# Fitting a nanobody to the helical face of an EthD domain

The target, a bacterial EthD domain-containing protein, offers a largely helical surface where hydrophobic side chains lie among charged ones. A binder has to cover the former without burying the latter, or its own polar groups, unpaired. Every structure and outcome here is computed, and none has been tested by experiment.

Target sequence: MIKMIFCLRRKPGLTREEFQRYWLEEHAPKVRAAVEKIGMVRYVQSHSHDSAMGAAAARARGTADEYDGVMEGWWESEEQARAAFVANGPDAALMLLDDERRFIDLERSTIFMTREHVIF

Starting nanobody: EVQLVESGGGLVQAGGSLRLFCAASGFTVSDYTMAWLRQAPGKRREWVALITDEGITKYADSVKDRFTISRDNAKNTVSLQMNSLKPEDTAIYFCARNEMVFFDLWGQGTQVTVSS

A model of the two together, with the target as the first chain:
């Protein structure tokens, strides 16, 4: 299993609520419709929310500014992801990227690949 | 520094043929899946053809049997032979490099106009 982490910041001019509403209600159904074509086996949205606990944890550590949310996407492997792309063509991935440009500030967002280690 | 430059676009009558070229620099085309995409005025960019690092070719249904993607490893180029052109094929054609499920490098595009 490999996992993509996409830490998102909203486009200038959007509130966090507007961003998260579009992400869940408009973007997520497009990901669901594309899931088999892009070969993704699991997709999760984690929406940032105001929290005294979160704020205190961040102050205690002096961490950087939070994101508006985190997307997690899983594939079985890089080989499986490439095979899905070749078999189904790139139109689903292109549509998703075009939709992301509508509400995500991509230049201030971050993507990286991870491998999970479950501790408990 | 990586770069893709398309050429060969132009004006052609319906039923005619055209060949597009994509020159790559800064990387080896045979190490990647390479693709041609197109964008007509007011339309979403759509995929046309791809060739994998292993030489497997795939085509969009709208161009199947009319277009042929090929690769010249010695010249480090990818080309698109377009036959039996239709007015619906009018678009800006882009060459792109694919890594995994993403296009991470694009050319500037070359205009193809098919008149009736």
């Amino acid at each position: 299993m490999i996992k993509m982490i996409f830490c998102l910041r909203r486009k200038p001019g959007l509130t966090r609520e507007e961003f998260q509403r579009y992400w869940l209600e408009e973007h997520a159904p497009k990901v669901r419709a594309a899931v088999e074509k892009i070969g993704m086996v699991r997709y999760v949205q984690s929406h940032s929310h105001d929290s005294a606990m979160g704020a205190a944890a961040a102050r205690a550590r002096g961490t950087a500014d939070e994101y508006d949310g985190v997307m997690e996407g899983w594939w079985e492997s890089e080989e499986q992801a490439r095979a899905a792309f070749v078999a189904n063509g790139p139109d689903a991935a292109l549509m998703l990227l075009d939709d992301e440009r509508r509400f995500i500030d991509l230049e201030r967002s971050t993507i990286f690949m991870t491998r999970e280690h479950v501790i408990f | 520094e990586v770069q893709l430059v398309e050429s060969g676009g132009g004006l052609v009558q319906a039923g005619g043929s055209l060949r597009l070229f994509c020159a790559a620099s800064g990387f080896t085309v045979s190490d990647y899946t390479m693709a041609w995409l197109r964008q007509a005025p007011g339309k979403r960019r759509e995929w046309v053809a791809l060739i994998t690092d292993e030489g497997i070719t795939k085509y969009a249904d709208s161009v199947k049997d009319r277009f042929t993607i090929s690769r010249d490893n010695a010249k480090n180029t990818v080309s698109l032979q377009m036959n039996s052109l239709k007015p619906e094929d009018t678009a800006i054609y882009f060459c792109a490099r694919n890594e995994m499920v993403f296009f991470d490098l694009w050319g500037q595009g070359t205009q193809v106009t098919v008149s009736s």

Residues are numbered sequentially along each chain, not by an antibody scheme. At the start, the nanobody's CDR3 lies against target M4, E78, A81, F85, P90 and L94, while CDR2 meets V86. Framework residues L37 and W106 touch target L94, and W47 rests on target G89, P90 and D91. Each step mutates the current lead and is compared with it.

## CDR2 and CDR3 around target F85 and V86

Step 1 makes K58->W in CDR2, and predicted binding is weaker. The lysine lies against target V86, whereas the tryptophan variant cannot be placed reliably on the target. A rigid, bulky ring may fit this spot less easily than a flexible chain.

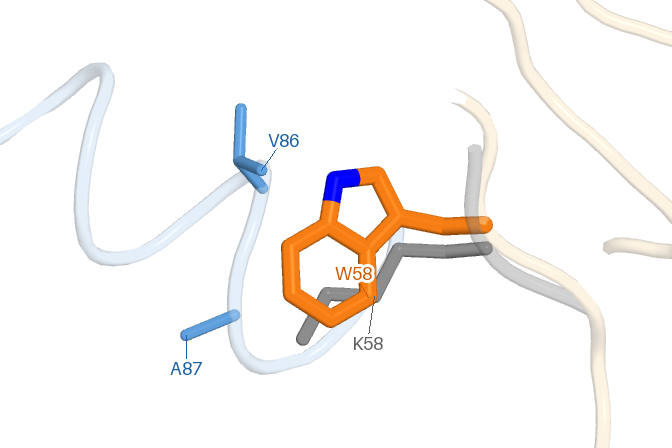
K58->W beside target V86 and A87, with the old side chain gray, the new one orange and target residues blue. Throughout, dashed lines are the polar contacts of just the one model drawn; the text goes by what most predictions agree on, which may be fewer bonds.

Step 2 tries L50->N, also in CDR2, and predicted affinity falls sharply. The leucine only grazes target F85, yet with asparagine no dependable complex emerges. Its light contact seems to understate how much its shape and hydrophobicity matter.

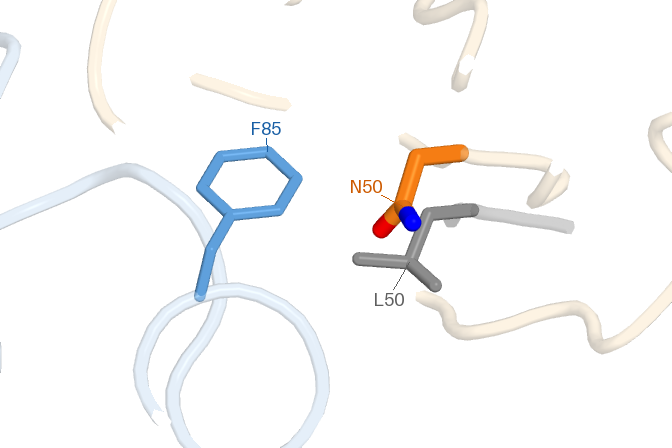
L50->N near target F85.

Step 3 pairs L50->D with N98->T in CDR3, and predicted binding is much weaker. Both original residues touch target F85, and the variant has no trustworthy binding mode. A carboxylate could be costly beside that ring, though the two mutations cannot be separated.

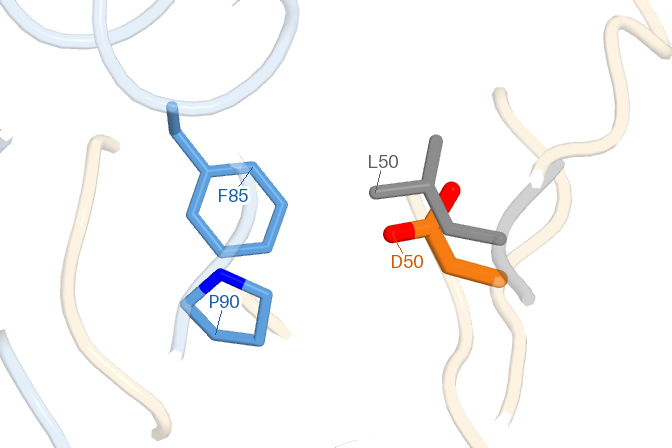
L50->D near target F85 and P90.

With T52->I in CDR2 and N98->K in step 4, predicted affinity drops steeply. Binder T52 sits on target V86 and binder N98 on F85, but the variant's placement is uncertain. Added bulk or a buried charge could be responsible.

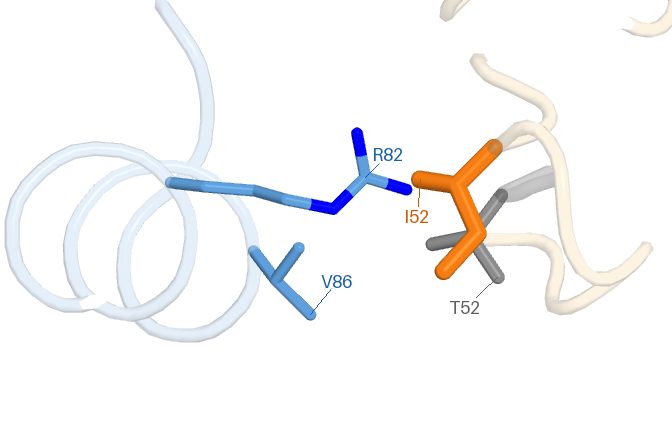
T52->I near target R82 and V86.

## CDR3 along target A81 to L94

Step 5 combines N98->I and F103->Y, and predicted binding is much stronger. Isoleucine keeps the contact with target F85 and gives that ring a nonpolar partner. Tyrosine retains phenylalanine's contacts with target F85, P90 and L94, reaches A93, and hydrogen-bonds to the P90 backbone. Binder R45 also gains target L94, while W47 leaves G89. Either mutation could drive the gain, and both enter the current lead.

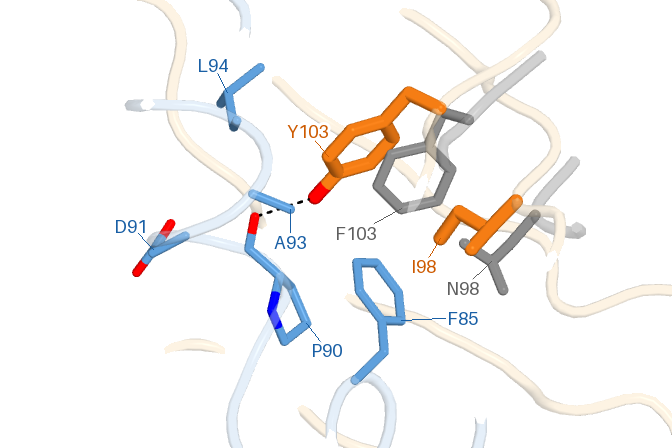
F103->Y and N98->I with target F85, P90, D91, A93 and L94.

In step 6, Y103->V makes predicted affinity fall a long way. Valine merely brushes target L94, giving up the ring's broad packing and its hydrogen bond, and binder R45 and W106 lose L94 too. The position appears to need reach as well as hydrophobicity.

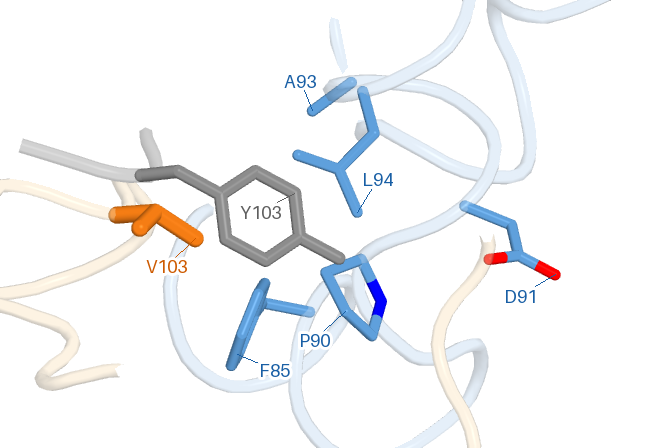
Y103->V with target F85, P90, A93 and L94.

Step 7 shortens a CDR3 side chain with V101->A, and predicted affinity rises. Valine touches target A81 and F85, while alanine keeps only F85. The lost contact does not explain the gain, although a smaller residue may relieve crowding. Binder A101 is carried forward.

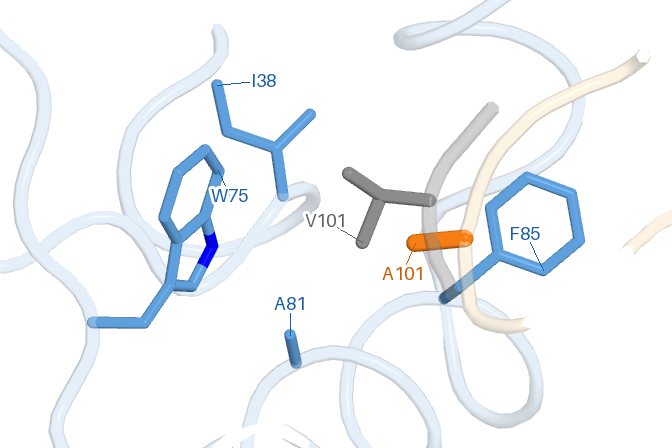
V101->A among target I38, W75, A81 and F85.

## CDR1 and CDR2 facing target R82

Step 8 introduces T33->D in CDR1, and predicted binding is stronger. Threonine has no lasting target contact, but aspartate forms a salt bridge with target R82, as binder E54 now does too. Binder L50 gains target V86 and R44 gains M95, while W106 loses L94. Pairing the arginine with acidic groups plausibly secures this edge of the site. D33 joins the current lead.

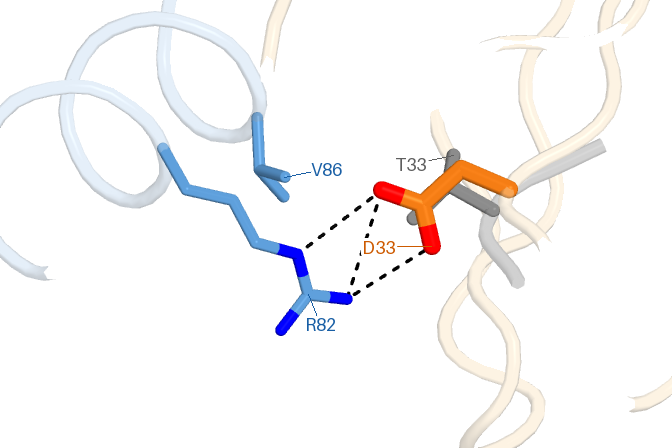
T33->D near target R82 and V86.

Step 9 makes L50->G and E54->L, and predicted binding is far weaker. These remove the side chain lying on target V86 and one salt-bridge partner of R82. The complex is no longer modelled with confidence, and either loss could contribute.

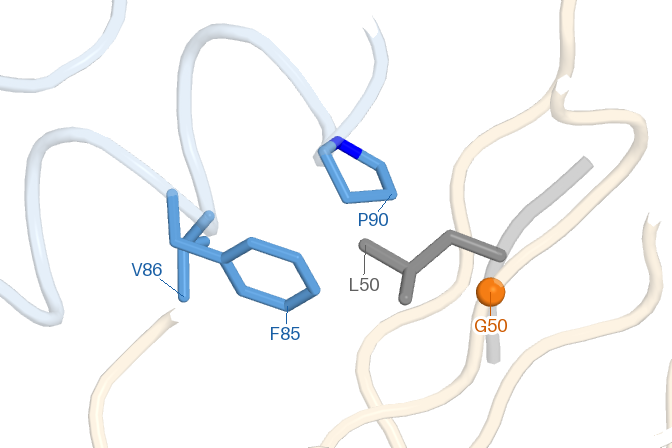
L50->G near target F85, V86 and P90.

## The loops over target F85 and P90

For step 10, L50->F comes with Y103->T, and predicted affinity falls heavily. Phenylalanine adds target F85 to leucine's V86 contact, but threonine only skims L94 in place of tyrosine's packing and hydrogen bond. The salt bridges from binder R44 to target D91 and from R45 to target D98 also vanish. The resemblance to step 6 suggests that losing the tyrosine could suffice, leaving F50's own effect unknown.

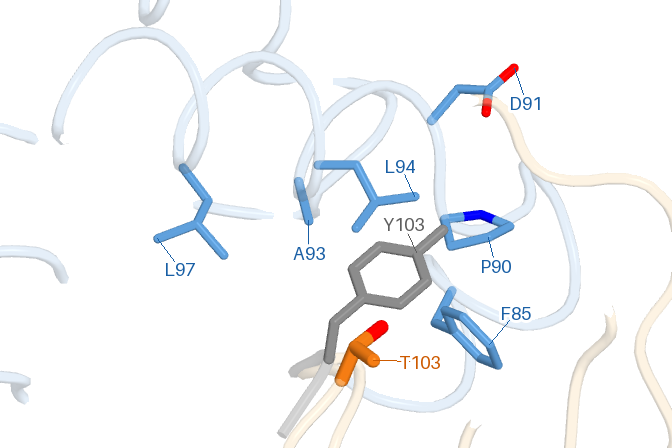
Y103->T with target F85, P90, A93, L94 and L97.

Step 11 alters CDR3 with I98->G and M100->L, and predicted binding weakens greatly. Glycine gives up isoleucine's contact with target F85, and leucine touches R82 and F85 instead of methionine's partner, E78. Binder D33 and L50 also meet F85, but L37 loses target L94 and R44 loses D91 and M95. The interface seems to shift, for which neither mutation alone can be blamed.

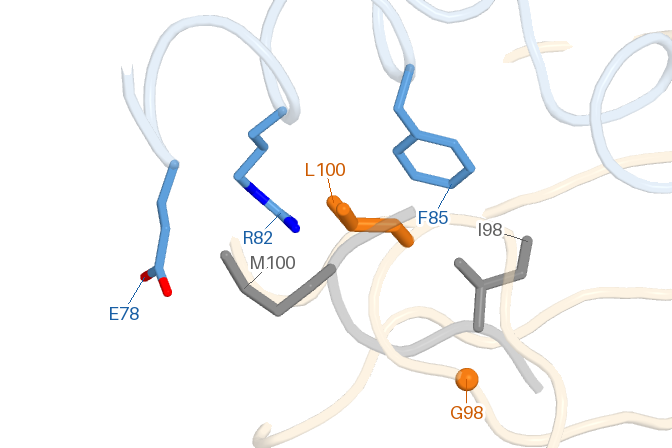
M100->L and I98->G with target E78, R82 and F85.

Step 12 tests L50->W alone, and predicted affinity is much lower. Where leucine touches target V86, tryptophan spreads across F85, V86, G89 and P90, and new hydrogen bonds appear elsewhere. However, binder R44 loses target D91 and M95, and R45 loses L94. The large ring may buy local contact by tilting the framework away.

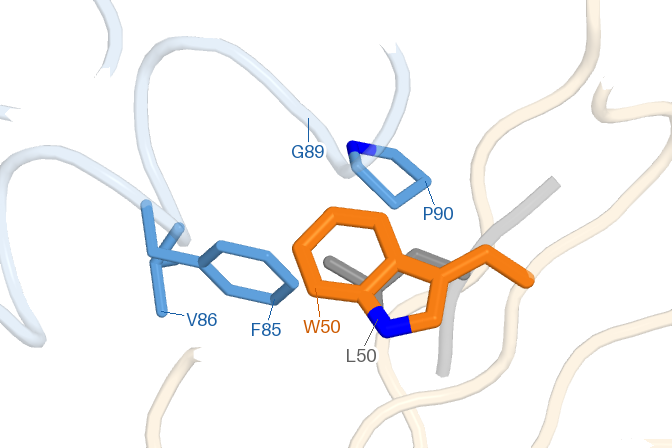
L50->W against target F85, V86, G89 and P90.

## CDR2 beside target V86 and A87

Step 13 joins E54->Q to K58->A, and predicted binding is weaker. Neutral glutamine loses the salt bridge to target R82, and alanine loses lysine's faint touch on V86 and A87. The missing charge pair is a plausible cause, though it is not tested alone.

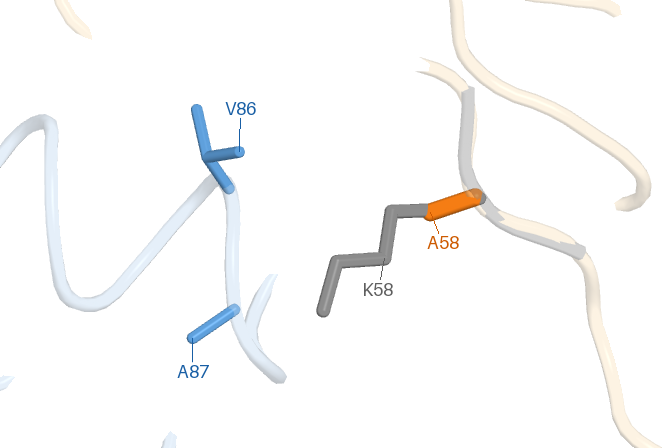
K58->A near target V86 and A87.

With L50->M and T52->Y in step 14, predicted affinity declines sharply. Methionine contacts target F85 rather than V86, while tyrosine keeps threonine's V86 contact and adds a hydrogen bond to its backbone. Binder R44 loses target D91 and M95, and W47 stops packing against D91. As in step 12, gains around CDR2 accompany losses at the framework.

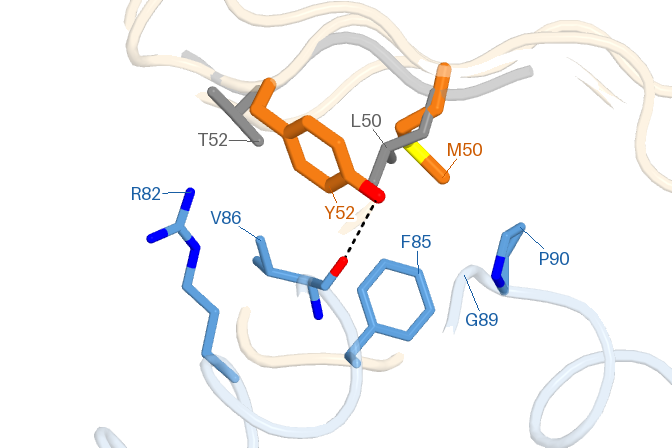
T52->Y and L50->M with target R82, F85, V86, G89 and P90.

Step 15 makes T52->A, and predicted binding is essentially unchanged. Threonine's packing on target V86 becomes a glancing contact with R82 and V86, and binder L50 shifts from V86 to F85. The threonine side chain apparently contributes little. The current lead keeps T52.

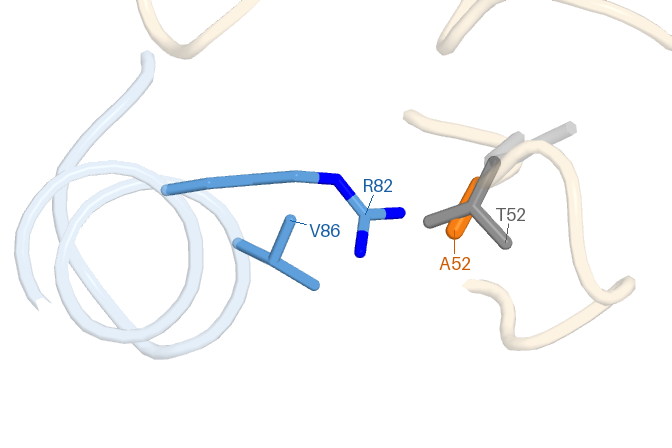
T52->A near target R82 and V86.

Step 16 tries L50->V, and predicted binding is much weaker. Unlike leucine on target V86, valine holds no consistent contact. Binder E54 also loses target R82, R44 loses M95, and W106 trades L97 for L94. With the asparagine and tryptophan results, this suggests that position 50 needs a hydrophobic residue of closely matched size.

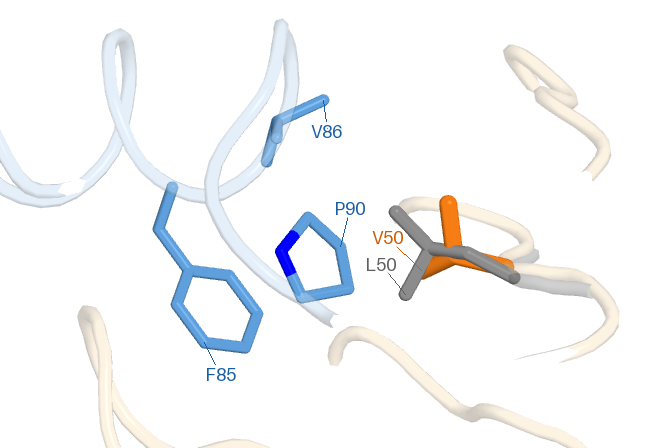
L50->V near target F85, V86 and P90.

## The assembled interface

The best design is the lead from step 8, carrying T33->D, N98->I, V101->A and F103->Y. Its predicted binding is much stronger than the starting nanobody's, and its interface is modelled with confidence.

Final nanobody: EVQLVESGGGLVQAGGSLRLFCAASGFTVSDYDMAWLRQAPGKRREWVALITDEGITKYADSVKDRFTISRDNAKNTVSLQMNSLKPEDTAIYFCARIEMAFYDLWGQGTQVTVSS

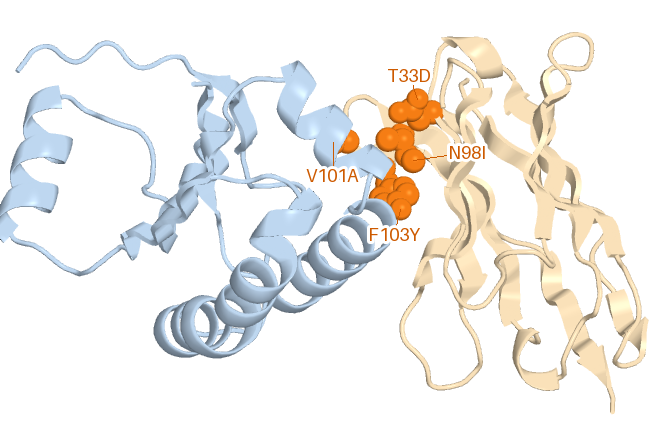
The final complex, with the target pale blue, the binder pale orange and side chains that differ from the start as orange spheres.

## What this target wants

The predictions favor nonpolar cover for target F85, supplied by binder I98 and a small A101, and a long aromatic residue at binder position 103. There, tyrosine spans target F85, P90, A93 and L94 and hydrogen-bonds to the P90 backbone. Beside target V86 they favor leucine at binder position 50, with threonine or alanine at 52.

At the edges, they favor acidic residues around target R82, where binder D33, D53 and E54 all form salt bridges. On the framework side, binder R44 and R45 pair with target D91 and D98, while L37, W47 and W106 pack along the stretch from P90 to R101.

The changes to avoid, on these predictions, are short residues at binder position 103, tryptophan at 58, and polar, smaller or much bulkier residues at 50. Extra CDR2 contacts deserve caution whenever framework contacts disappear with them.